Client: How does a small protein grip a site made largely of loops, where lysines and arginines lie beside a leucine and a tryptophan? The target is a bacterial MerR family DNA-binding transcriptional regulator.

Its sequence is: MSEVLFMKKERYYSAEKAAQFLGISKQTLIRYENKKVFPKPRRNALNGWREYTEEEIRKLKTIMGRAR

The starting minibinder, 88 residues long, is: PLSEKDKERIKKILLKVRKEHPAVILEEKEIEEIVEATASLVERIINLGESPEAIIASIFYDEDPDEKDAIDMMKKLYEETFKEFGLL

Predicted structure:
């Protein structure tokens, strides 16, 4: 237990929370990663789950940039 | 504490198990972190007498179905590693 939400720039967000920030579903986020539209995410060292920093989420927003 | 040779044994197991789960992409830094974390679990079992089964259960107490490949990979890693070190 080393997460101190208020004190770290390197807070890790779950795939569900990251998808919320991006305005897409978790299933869509995973699909974009599988299709290589998004880079593969980092993985937690104990349970292997996807985790994202705020900076990584901002990069994903840039990639999504609306193409019209 | 586990030797570098012991950690190399853990890494070999991880690389083998990872081949069964190609959708879970791990960078070299993540591989090193998983190996160190796994070595620490082995040390807790040996030095503190913690139950291997209880440790695995505590890590995976809430299994997200969208993370099934990662969960299966990490469980296999722990099972194979603990068997390798005679703890299971």

Consultant: It has to cover greasy groups while compensating polar ones for the water they lose. All structures here are predicted, and every verdict on binding comes from scoring their interfaces, with nothing measured.

Client: Round one makes the binder substitutions D66E, I71L and Y78F. Loop residue D66 pairs with target K26 and touches I30; in helix 4, I71 touches target W49 and Y78 hydrogen-bonds to the target's L46 backbone.

Consultant: Predicted affinity falls, and no reliable binding pose emerges. Losing the tyrosine hydroxyl may matter, but the three effects are inseparable.

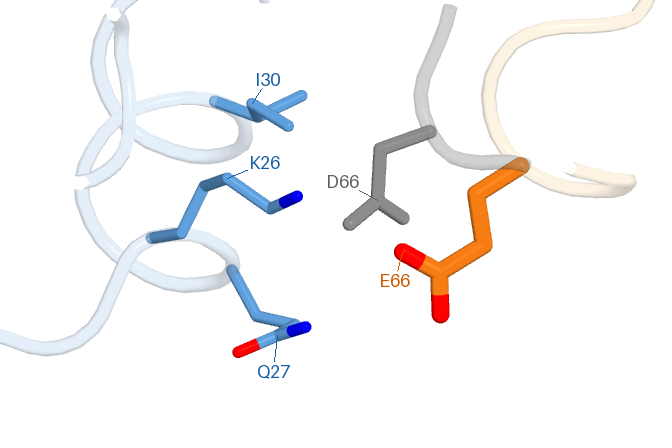
D66E overlaid on the earlier pose near target K26, Q27 and I30, with the old side chain gray, the new orange and target residues blue. These views use one predicted model apiece and draw its polar contacts as dashes; the discussion ignores those that don't recur across predictions.

Client: Round two tries A37G and E67S. A37, in helix 2, grazes target A45 and L46. Loop residue E67 salt-bridges target R43 and R50, bonds to the R50 backbone and touches W49.

Consultant: Computed binding goes down sharply. The new contacts are uncertain, but serine presumably cannot hold the arginines, and glycine may loosen the helix.

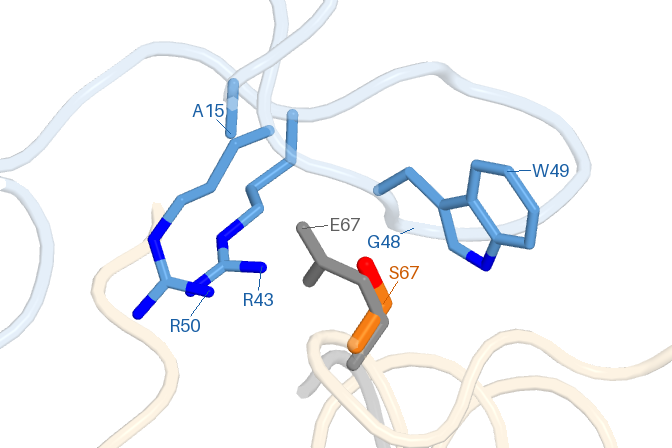
E67S overlaid on the earlier pose near target R43, W49 and R50.

Client: Round three combines A23G, L41F and D66Y. Binder A23 skims target K40 and R43, binder L41 skims target L46, and D66 has its bridge to target K26.

Consultant: The calculation strongly disfavors it and gives no trustworthy placement. A lost charge pair or crowding by the aromatic rings could be responsible.

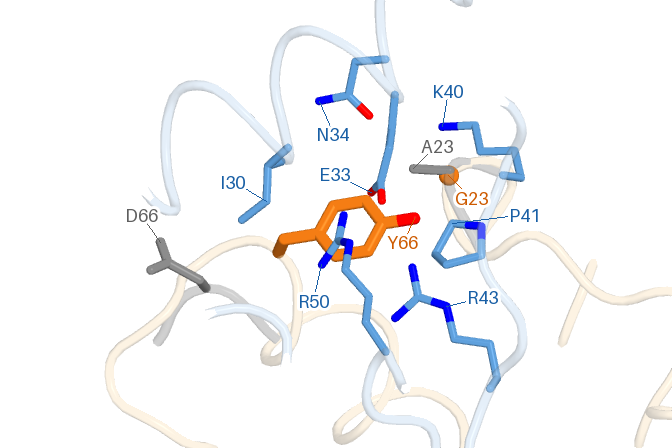
D66Y and A23G overlaid on the earlier pose near target I30, K40 and R43.

Client: Round four has F60M, E67D and A70Y. F60, in helix 3, contacts target N47, E67 holds the target arginines, and A70, in helix 4, rests on target G48.

Consultant: It is far inferior by the score, with its pose unresolved. Aspartate keeps the charge but may lack the reach, and tyrosine may not fit against G48.

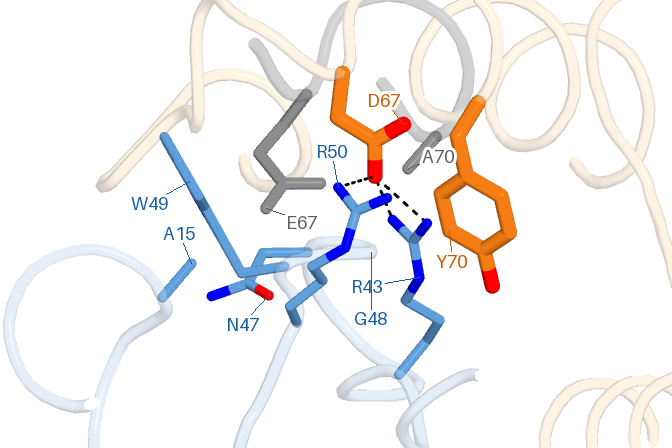
E67D and A70Y with target R43, G48, W49 and R50.

Client: Round five is I34M, D62A and D64G. I34, in helix 2, sits on target A45. Loop residues D62 and D64 meet target W49, D62 only faintly, and D64 also pairs with target K26.

Consultant: Predicted affinity decreases steeply. Without a dependable structure, the missing K26 salt bridge is only one plausible cause.

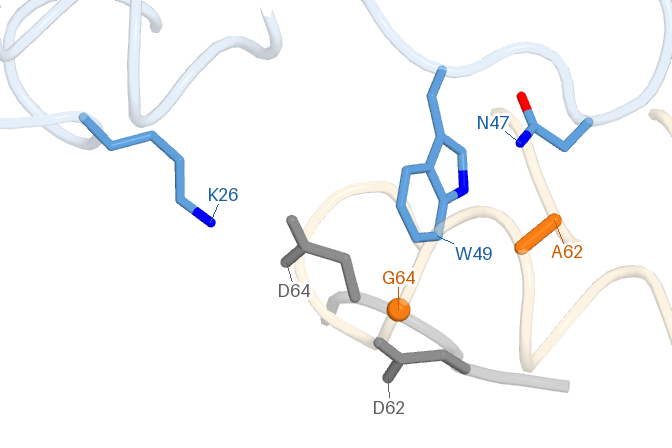
D64G and D62A overlaid on the earlier pose near target K26, N47 and W49.

Client: Round six uses I34T, D62G and Y78L, at positions facing target A45, W49 and L46, respectively.

Consultant: Computed binding goes down, and the geometry is unsettled. Leucine cannot make tyrosine's hydrogen bond, and threonine is less greasy than isoleucine; either could contribute.

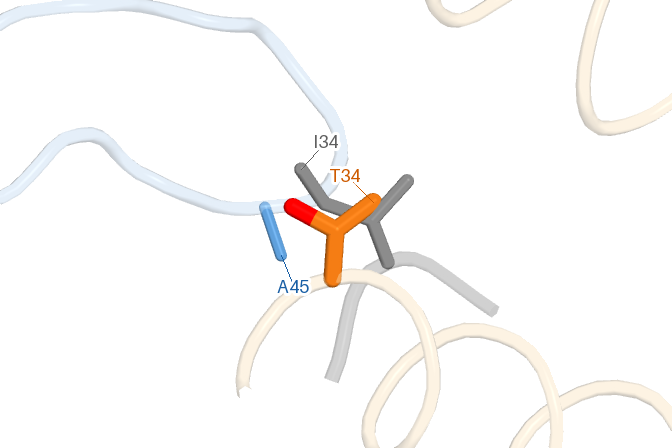
I34T beside target A45.

Client: Round seven brings L26P, D62V and D64E. Loop residue L26 leans on target R43, while the aspartates adjoin target W49, with D64 bridging to target K26.

Consultant: Predicted affinity falls a long way, leaving no clear pose. Proline may distort its loop, or the longer acid may sit poorly against K26.

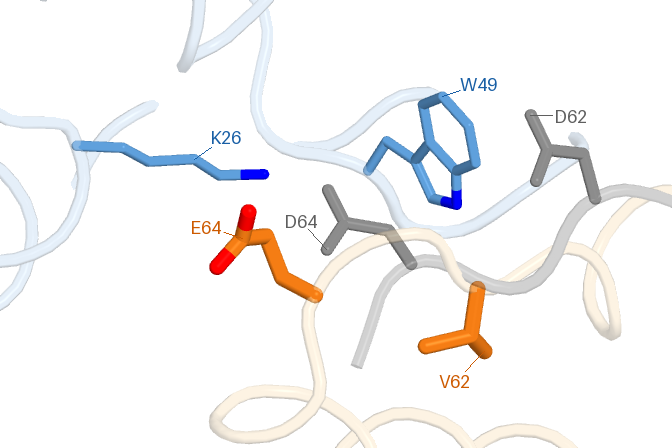
D64E and D62V with target K26 and W49.

Client: What about E30A with Y78L in round eight? E30, in helix 2, touches target R42 and bonds to the R43 backbone; Y78 bonds to the target's L46 backbone.

Consultant: The pair is disfavored by the calculation. Placement is uncertain, but neither new side chain can hydrogen-bond, which probably costs something.

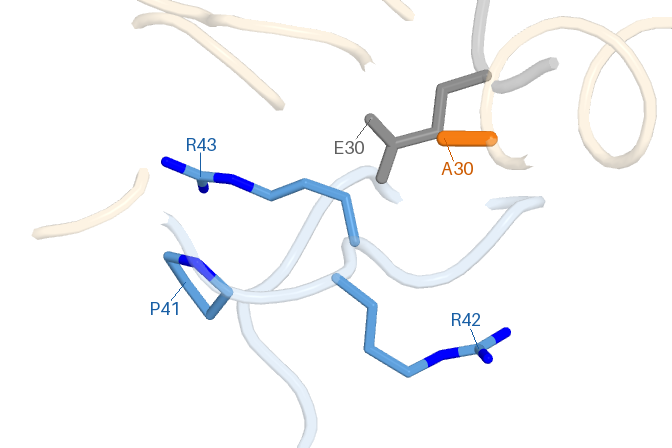
E30A with target P41, R42 and R43.

Client: Round nine takes E67Y, M74L and Y78I. E67 pairs with the target arginines, M74 in helix 4 covers target L46 and N47, and Y78 bonds to target L46.

Consultant: Computed binding goes far down, with no convincing pose. Every variant replacing E67 fares very poorly, suggesting that glutamate matters, though it never changes alone. The start remains the working design.

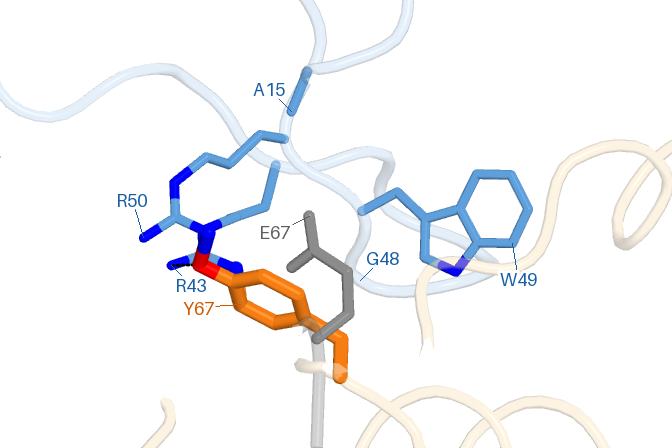
E67Y with target R43, W49 and R50.

Client: Round ten is I34V and K76E. I34 touches target A45; K76, in helix 4, has no consistent partner.

Consultant: Predicted affinity is essentially unchanged, so neither is kept. V34 still meets target A45, binder A37 now settles against it too, and E76 has no steady contact. A smaller hydrophobic residue apparently suffices at 34.

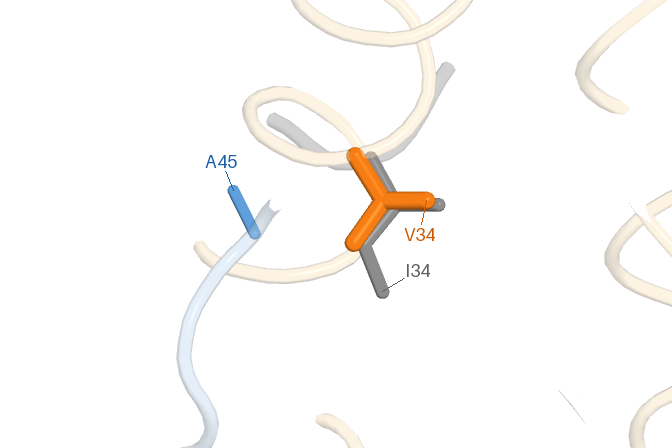
I34V beside target A45.

Client: Round eleven changes binder loops with I25E, Y61K and D62G. I25 lies against target K40, Y61 has no lasting contact, and D62 brushes target W49.

Consultant: Predicted affinity rises, and all three enter the working design. E25 keeps the K40 contact, adds a hydrogen bond to it through its own backbone, and salt-bridges target K36. K61 and G62 make no steady contacts. The charge pair is a likely contributor, although altered loop flexibility could also help.

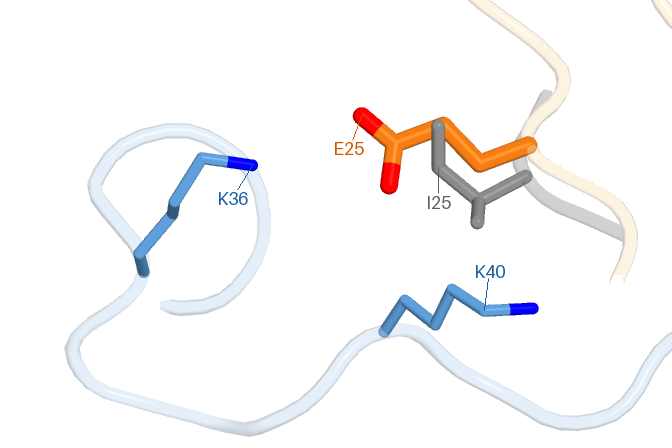
I25E with target K36 and K40.

Client: Round twelve tries E25D and A70E, where E25 engages target K36 and K40 and A70 rests on target G48.

Consultant: It is much inferior to the working design by the score, and its contacts are unresolved. Glutamate may be too large against G48; the shorter acid's effect cannot be separated.

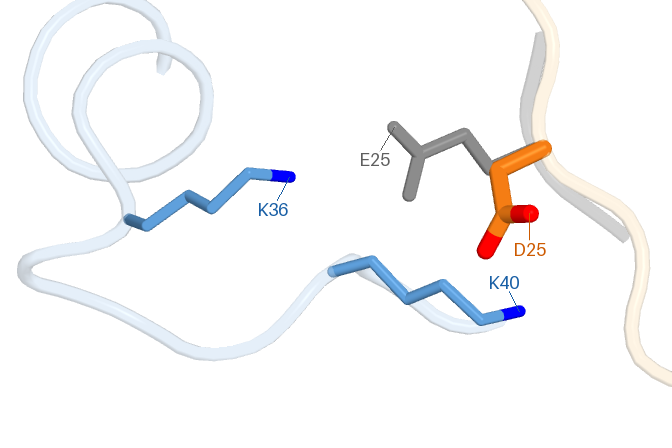
E25D overlaid on the earlier pose near target K36 and K40.

Client: Round thirteen has A37D and I59F. A37 now touches target A45, and I59, in helix 3, contacts target L46 and N47.

Consultant: Predicted affinity decreases greatly, with no reliable arrangement. Burying a charge or wedging in a ring could disrupt this largely nonpolar patch.

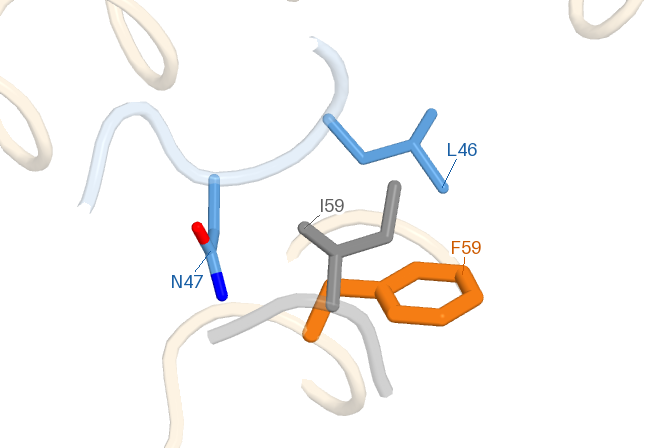
I59F overlaid on the earlier pose near target L46 and N47.

Client: Round fourteen combines E25L, E27R and F60S. E25 engages target K36 and K40, loop residue E27 also touches K40, and F60 covers target N47.

Consultant: This is heavily disfavored by the calculation. The pose is doubtful, but removing acids and adding arginine near lysines seems unhelpful, as does losing the ring at 60.

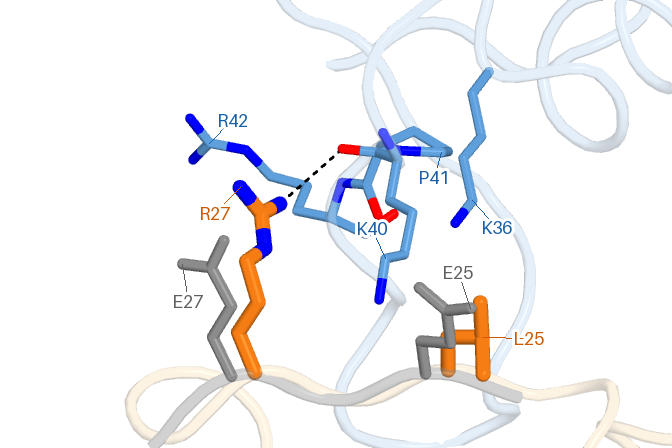
E25L and E27R with target K36, K40 and R42.

Client: Round fifteen is E25D, E27W and A70S. Both glutamates touch target K40, E25 pairs with target K36, and A70 meets target G48.

Consultant: Computed binding goes up, making this the working design. D25 salt-bridges K40 instead of K36. W27 lies against K40 and S70 against G48, each hydrogen-bonding to its partner's backbone. Binder V24 gains contact with target R43, and the binder's L26 backbone bonds to K40. Binder E30 loses a salt bridge to K40 but touches target R42.

No single substitution earns the credit. Still, D25 is acceptable here, which points toward A70E as round twelve's problem.

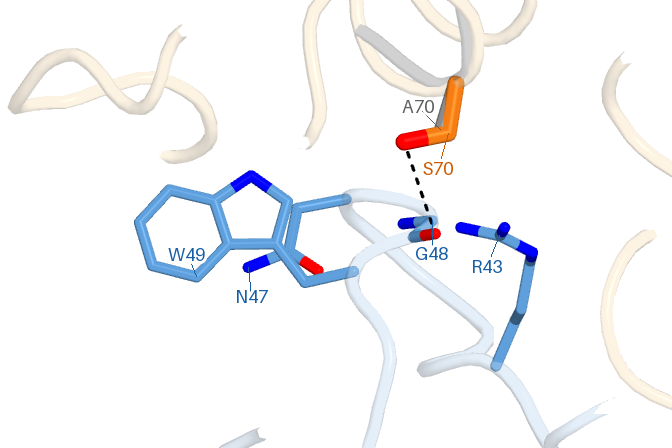
A70S with target N47, G48 and W49.

Client: Round sixteen makes S70A and I71S. S70 bonds to the target's G48 backbone, and I71 lies against target W49.

Consultant: Predicted affinity increases greatly, and both are kept. A70 still touches G48 without the hydrogen bond, while S71 forms one with W49. Binder E63 now contacts W49; binder D64 leaves that ring and presses against target K26, close to the like-charged target E16. A small polar residue at 71 may let the neighboring loop settle better, though neither substitution is tested alone.

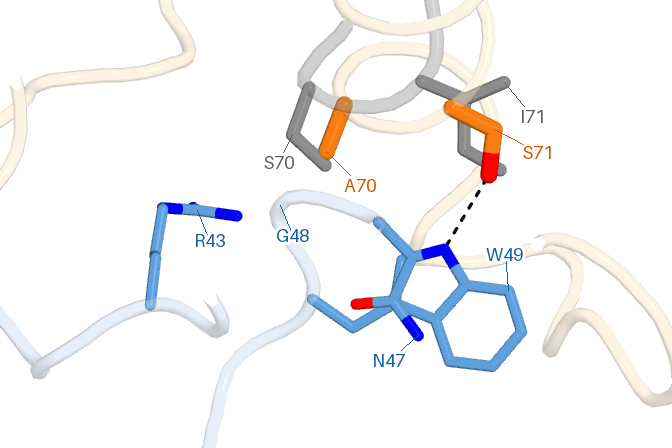
S70A and I71S with target R43, G48 and W49.

Client: Which design comes out best overall?

Consultant: That one, far superior to the start by the score and with a confidently predicted interface. It carries I25D, E27W, Y61K, D62G and I71S.

Its sequence is: PLSEKDKERIKKILLKVRKEHPAVDLWEKEIEEIVEATASLVERIINLGESPEAIIASIFKGEDPDEKDASDMMKKLYEETFKEFGLL

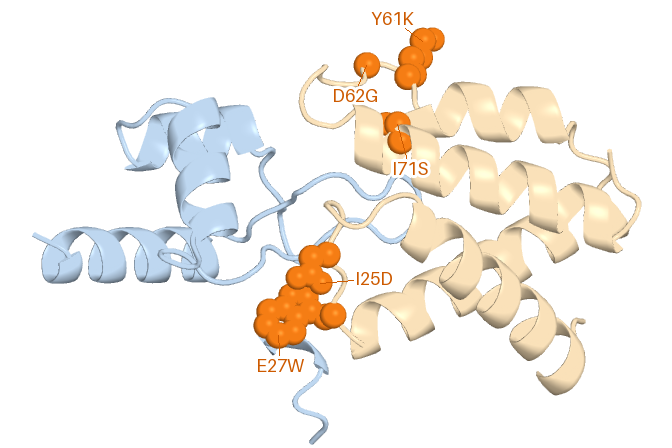
The whole final complex, with the target pale blue, the binder pale orange and side chains differing from the start as orange spheres.

Client: So what does this target want from a binder?

Consultant: The predictions favor acids facing its basic residues: binder E67 at target R43 and R50, D64 and D66 at target K26, and D25 at target K40, with binder W27 alongside. They favor nonpolar cover from binder I34, A37, L41, I59, F60 and M74 over target A45, L46 and N47, plus hydrogen bonds from binder E30 and Y78 to the target backbone. Against target G48 and W49, they prefer small residues, alanine at 70 and serine at 71.

Because the substitutions come in groups, the cautions are inferences: avoid replacing E67, stripping acids that face lysines, losing the Y78 hydroxyl, or putting bulk or charge at binder positions 37 and 70.